The surface this nanobody covers on large ribosomal subunit protein bL21c, from Cyanidium caldarium, is built mostly of beta strands. Aromatic and aliphatic side chains lie across it, alongside lysines, an arginine and a few neutral polar residues.

The target sequence: MTNYAIVKASGRQLWFEPGKYYNINYVHANPGDKIIFYKVLLLKNTNSLLIGKPFVEKVEVHATILQHLKDKKITVFKMQAKKGTKKKKGYKTVLTKIKINCIHNHKK

The starting nanobody, 117 residues long: EVQLVESGGGLVQPGRSLTLSCAASGFSSSIDLAGWYRQAPGKQRELVAAIDDEDSNAADSVKGRFTISRDNAKNSIYLQMNSLRPEDTALYYCAASDESSGNHLYWGQGTQVTVSS

Folding the sequences together gives this model.
Amino acid sequence: MTNYAIVKASGRQLWFEPGKYYNINYVHANPGDKIIFYKVLLLKNTNSLLIGKPFVEKVEVHATILQHLKDKKITVFKMQAKKGTKKKKGYKTVLTKIKINCIHNHKK
Amino acid sequence: EVQLVESGGGLVQPGRSLTLSCAASGFSSSIDLAGWYRQAPGKQRELVAAIDDEDSNAADSVKGRFTISRDNAKNSIYLQMNSLRPEDTALYYCAASDESSGNHLYWGQGTQVTVSS
């Protein structure tokens, strides 16, 4: 039985499963930092699908920042992104690799 | 290539029913999760119903009126919408993912539902 959550982050809806790795839009955090997603739209647990109103109450997705990755065409970090060089700097986006640690439910 | 094509929208009177259909093609594996979202003018897109291999549910705002289902043989996802109200007026989108897509949800272009007298 696979648990998962759909979270709203950075204007997107993302499917997260515990123990899995994902590349998401850049997050301003350091490798090793822990982050929490609070905007959980949908939760699959062993017994049901729960749909939020708009968010599922008392549910969080915990993740660890692993590293920041260049998109396929980009070496911006080496260049220090100086203004006044060639018109195109050869970068579009930076991605952040995360590990989903758990989906935490604060049932009381 | 993955494609989701919605159909079945239209103009209906309050209290009537509609069935939306979503034809899926191009998935490399079976669909793990499918859902229907809606977006009214000036509002954010909201999830109204979802289904996976084991379970289905609808958002509380439409529970008892909307039912999601699917036909794996036809690779299609359906939304039965009963007792429609003017506030259900929105552009309705089908979304789906499979195991090979990672955390990527694929989206259709939407079908308009307008509920008015």

Every structure and binding outcome here is computed rather than measured. Numbering runs sequentially along each chain, with no antibody scheme applied. Each mutant is made from, and compared with, the best design so far, called the parent.

The first mutant is N57I, in the binder's CDR2 loop. N57 rests against target L49 and hydrogen-bonds to its backbone. Predicted affinity falls, and the nanobody can no longer be placed reliably on the target. An isoleucine side chain cannot make that hydrogen bond, which is the likely cost.

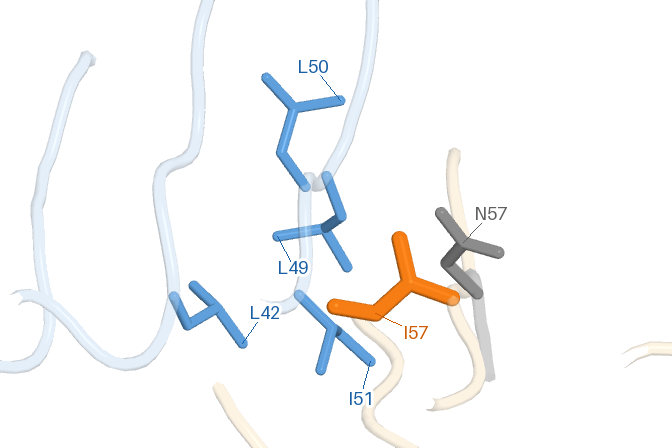
N57I is overlaid on the parent's pose, with the old side chain in gray, the new one in orange and target residues, including L49 and I51, in blue. Here and below, any dashes link polar atoms that lie close in one sampled model; the text counts only contacts that most of the models share.

Next come L33F, D55F and S56A. Binder L33, in CDR1, sits on the hydrophobic patch of target Y4, I6 and W15. D55 forms a salt bridge with target K44 and leans on L49, which binder S56 grazes. Predicted affinity holds steady, so the parent stays. F33 extends to target L42, while F55 lies along K44 and N47 through L49, perhaps making up in packing for the lost charge pair.

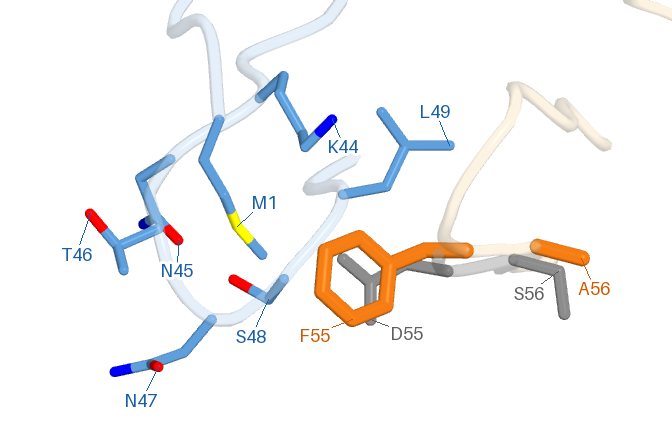
D55F and S56A appear beside target K44 through L49.

N103L changes a CDR3 asparagine that lies against target W15 and Y22. The substitution is computed to be unfavorable. No dependable bound structure emerges to show why, though aromatic neighbors evidently do not guarantee that leucine will suit a site.

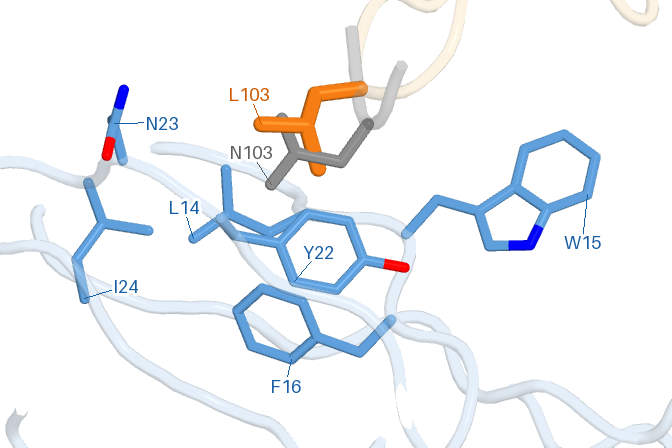
N103L is shown with target L14, W15 and Y22.

Another mutant combines L33V, on the hydrophobic patch, with A50T and S97F. Binder A50 skims target L42, L49 and I51, and S97 just reaches target W15. The modelled interface deteriorates, leaving the binding position uncertain. Valine may be too short or either larger residue too crowded, but their effects cannot be separated.

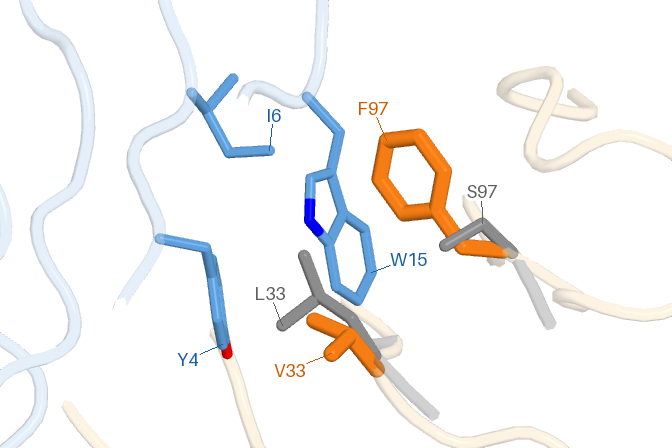
L33V and S97F are superimposed on the parent's pose near target Y4, I6 and W15.

S56I, N57Y and L105Q alter the binder's serine and asparagine beside target L49, plus a CDR3 leucine resting on target Q13. Together they are predicted to diminish binding, and the complex is poorly defined. Losing the N57 hydrogen bond is again a plausible contributor.

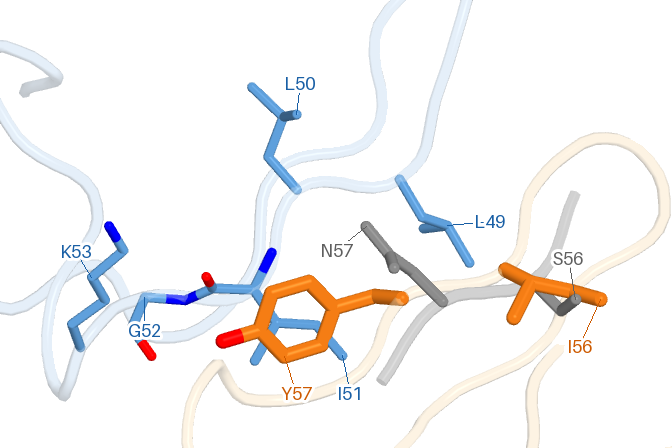
N57Y and S56I are laid onto the parent's pose beside target L49 through K53.

L105V, on its own, shortens that leucine on target Q13. Predicted affinity is essentially unchanged, and the substitution is not kept. Valine only brushes Q13, suggesting that close side-chain packing here contributes little.

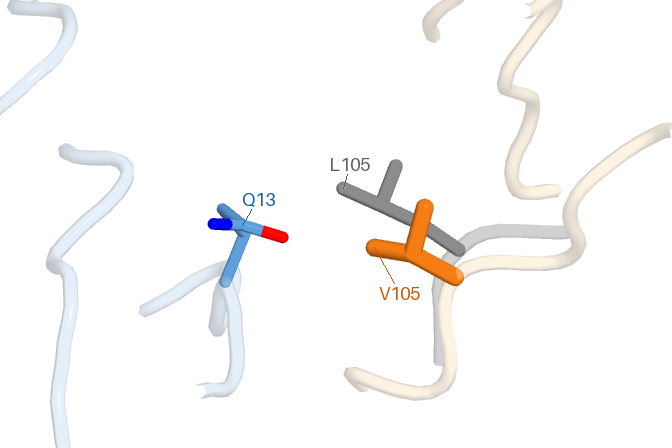
L105V is drawn next to target Q13.

D52A, D55S and S56G all trim CDR2. Both aspartates pair with target K44, D52 also hydrogen-bonds to target Y4, and S56 lies at the edge of target L49. Predicted affinity decreases, with no trustworthy placement of the binder. Removing so much negative charge around the lysine probably explains it.

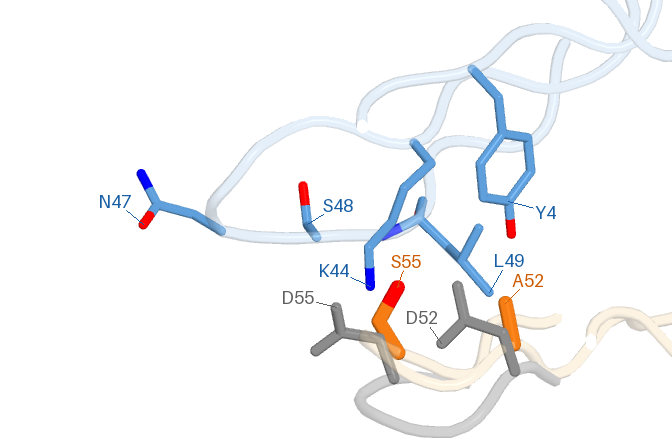
D52A and D55S are overlaid on the parent's pose with target Y4, K44 and L49.

S97L replaces the small CDR3 serine that hardly reaches target W15. Predicted affinity rises sharply, and this mutant becomes the parent. Leucine settles against the tryptophan, likely burying more of its nonpolar ring. The rest of the loop adjusts too: binder H104 meets target R12 and L105 gains a backbone hydrogen bond with target Q13, although N103 stops packing against W15 and binder E99 approaches the like-charged target E17.

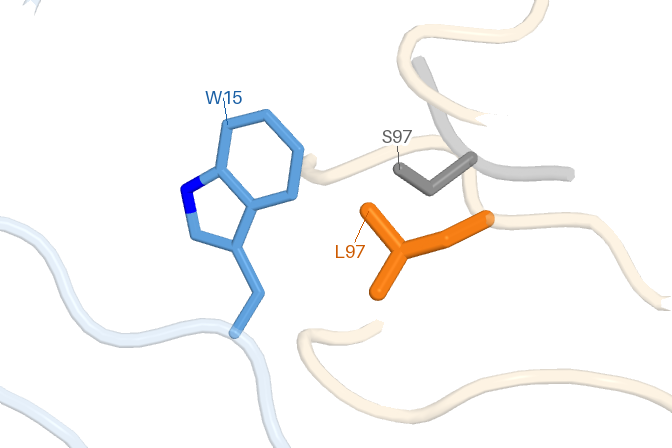
S97L is shown against target W15.

N103L, H104Q and L105Q change consecutive CDR3 residues. In this parent, N103 and L105 form backbone-to-backbone hydrogen bonds with target W15 and Q13, respectively, while H104 contacts target R12. The combination is computed to be unfavorable. L103 shifts to target L14, Q104 has no lasting partner, and Q105 hydrogen-bonds to Q13, but the backbone pairing is gone. That pairing may be what holds the loop along the target strand.

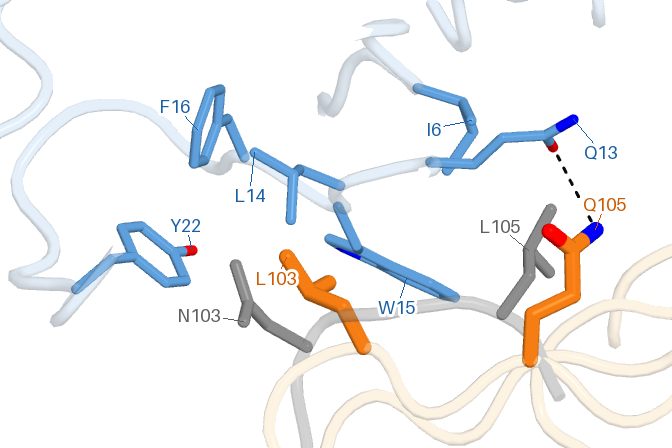
N103L and L105Q appear with target Q13, L14, W15 and Y22.

D32S, E54G and H104W span all three binder loops, at residues that contact target W15, K44 and R12, respectively. Predicted affinity falls steeply. S32 still touches W15 and W104 covers R12 and L14, but G54 cannot keep the salt bridge to K44. That loss is a reasonable suspect, though it is not tested alone.

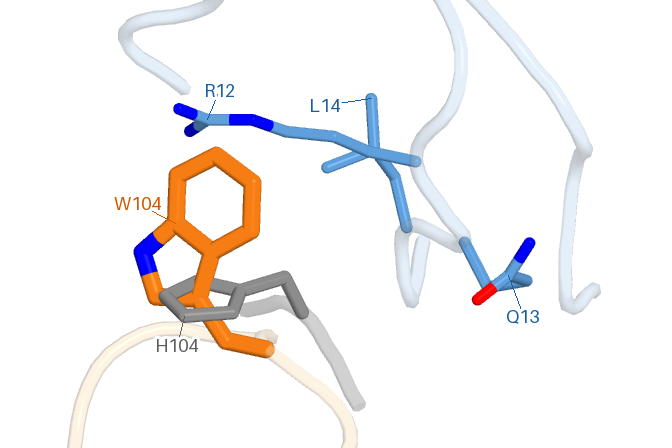
H104W is drawn with target R12, Q13 and L14.

The next mutant carries L97A, N103G and H104Y. Binder L97 lies on target W15, N103 bonds to the W15 backbone and touches target Y22, and H104 leans on target R12. The modelled interface improves, and all three substitutions pass into the new parent. A97 still contacts W15, G103 keeps the backbone pairing, and Y104 spans target R12 and L14 while hydrogen-bonding to the backbone of N23. Binder L33 gains contact with target Y4 and L42, though L105 loses its backbone bond. A flexible glycine may help the neighboring tyrosine use both its ring and its hydroxyl.

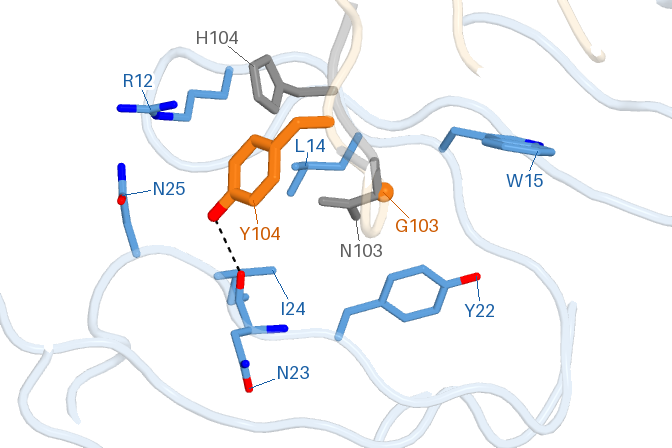
N103G and H104Y are shown among target R12, L14, W15 and N23.

L33F now appears alone, enlarging a leucine that touches target Y4, I6, W15 and L42. Predicted binding stays level, and the parent is retained. Phenylalanine keeps the other partners but gives up W15, so the patch seems to accept either hydrophobic residue.

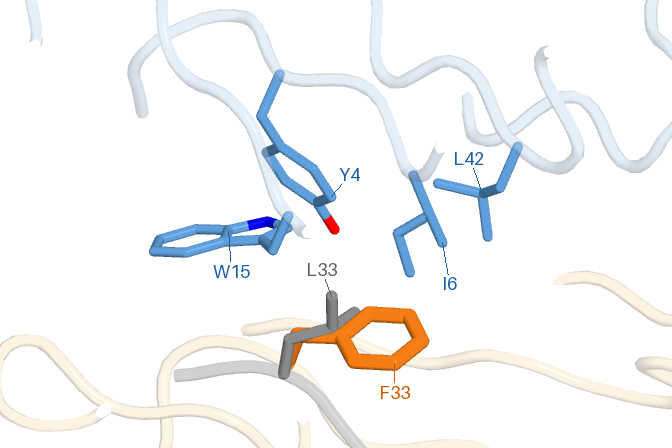
L33F faces target Y4, I6, W15 and L42.

A97L puts leucine back where the binder's alanine contacts target W15. Predicted affinity decreases greatly. Leucine also touches W15, but binder L33 and A50 lose hold of target L42. Since leucine helped earlier, its fit probably depends on its surroundings, and with G103 and Y104 present it may nudge the binder away from L42.

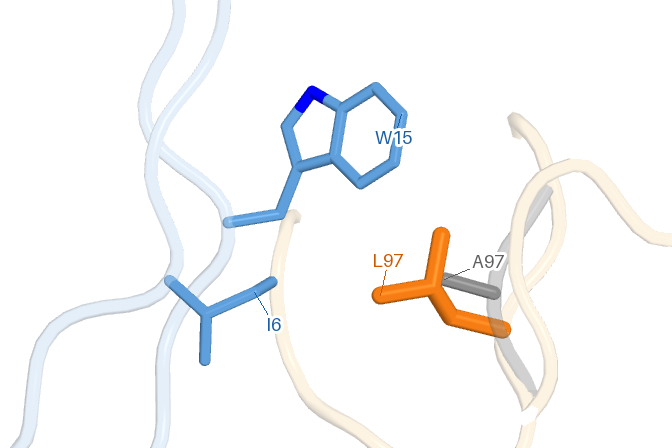
A97L is shown with target I6 and W15.

D52L, D55E and A59V change the binder aspartates paired with target K44 and an alanine that skirts target I51. They are predicted to diminish binding severely, and no reliable complex results. Glutamate preserves the charge at 55, so suspicion falls mainly on L52, which can offer neither the salt bridge nor the hydrogen bond to target Y4.

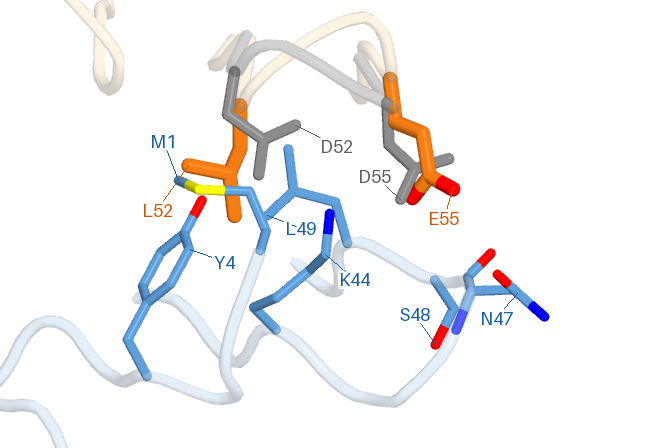
D52L and D55E are superimposed on the parent's pose near target Y4, K44 and L49.

Binder substitutions I51L, A59F and G102L affect residues in only glancing contact with target L49, I51 and Y22, respectively. The modelled interface deteriorates markedly. Binder L51 stays peripheral, F59 spreads over target I51 through K53, and L102 reaches target F77. Meanwhile, binder L33 and A50 leave target L42, and E99 loses a salt bridge to target K20. Bulk at the rim may be unseating the center.

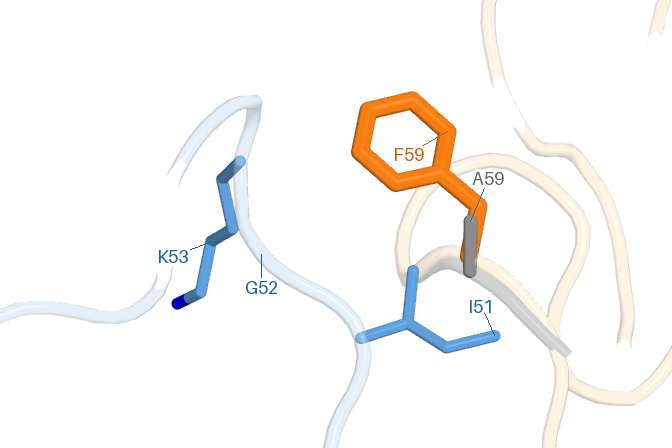
A59F appears beside target I51, G52 and K53.

Then come A58Y, G102Y and G103T. Binder A58 and G102 lightly touch target I51 and Y22, respectively, and G103 pairs with the target W15 backbone. This set is computed to be strongly unfavorable. Y58 gains little, Y102 finds target N23 and L95, and T103 touches W15 without the backbone bond. Contacts with target L42 are lost again, suggesting that the bulkier loop changes how the binder sits.

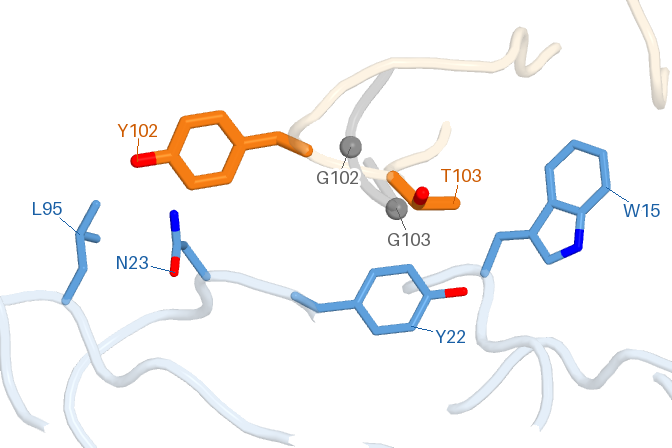
G103T and G102Y are drawn with target W15, Y22, N23 and L95.

S56G, G103E and Y104M replace the binder's serine near target L49, its glycine paired with W15, and its tyrosine across R12 and L14. Predicted affinity falls a long way. G56 still grazes L49, E103 trades the backbone bond for contact with L14, and M104 scarcely reaches target Q13. Losing both CDR3 attachments is the likely cause.

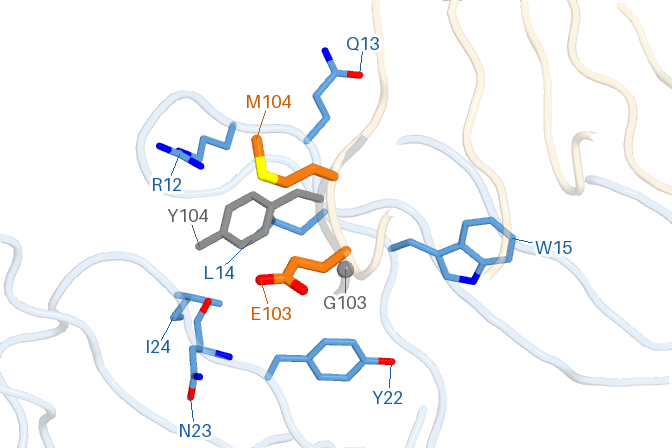
G103E and Y104M are shown near target R12 through W15 and N23.

D32K, L33F and A97L change three binder residues that all contact target W15, with L33 also covering Y4, I6 and L42. Predicted affinity increases, and the substitutions are kept. K32 only brushes target M1, F33 covers the whole hydrophobic patch, and L97 rests on W15. Binder D52 and D53 gain contacts with target L49 and M1, respectively, and Y104 bonds to the target N25 backbone. Alone, L33F was neutral and A97L costly, so the gain seems to depend on the combination or on D32K, which is never isolated.

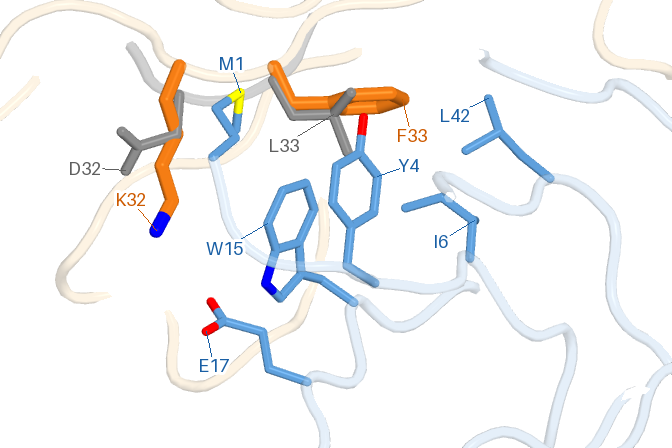
L33F and D32K appear with target M1, Y4, I6, W15, E17 and L42.

That mutant is the best of the series, with a confidently modelled interface and predicted affinity far above the start. It carries D32K, L33F, S97L, N103G and H104Y.

Its sequence: EVQLVESGGGLVQPGRSLTLSCAASGFSSSIKFAGWYRQAPGKQRELVAAIDDEDSNAADSVKGRFTISRDNAKNSIYLQMNSLRPEDTALYYCAALDESSGGYLYWGQGTQVTVSS

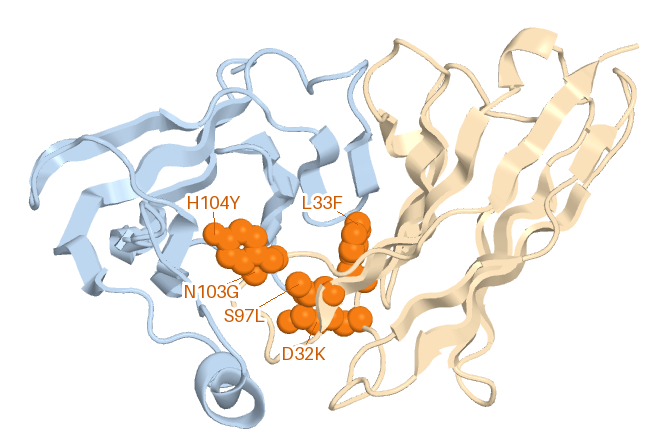
The whole final complex shows the target in pale blue and the binder in pale orange, with side chains that differ from the start as orange spheres.

Against this target, the predictions favor hydrophobic cover for Y4, I6, W15 and L42. That means leucine or phenylalanine at binder position 33, and alanine or leucine at 97, chosen together with the surrounding residues. In CDR3 they favor a residue at 103 that preserves backbone pairing with target W15, as glycine does, followed by a tyrosine lying over R12 and L14. In CDR2 they favor acidic residues at 52, 54 and 55 around target K44, and an asparagine at 57 for the L49 backbone. The binder's Y37 and W107 on target Q13, L47 on L42 and I51, and D60 on K53 complete the modelled interface, though none is varied.

The changes to avoid, by the same predictions, are stripping the acidic cluster, replacing N57 with a hydrophobic residue, and putting leucine, threonine or glutamate at 103. Bulky residues at 58, 59 and 102 also deserve caution, since the mixed mutants carrying them gain contacts at the rim while losing them at target L42.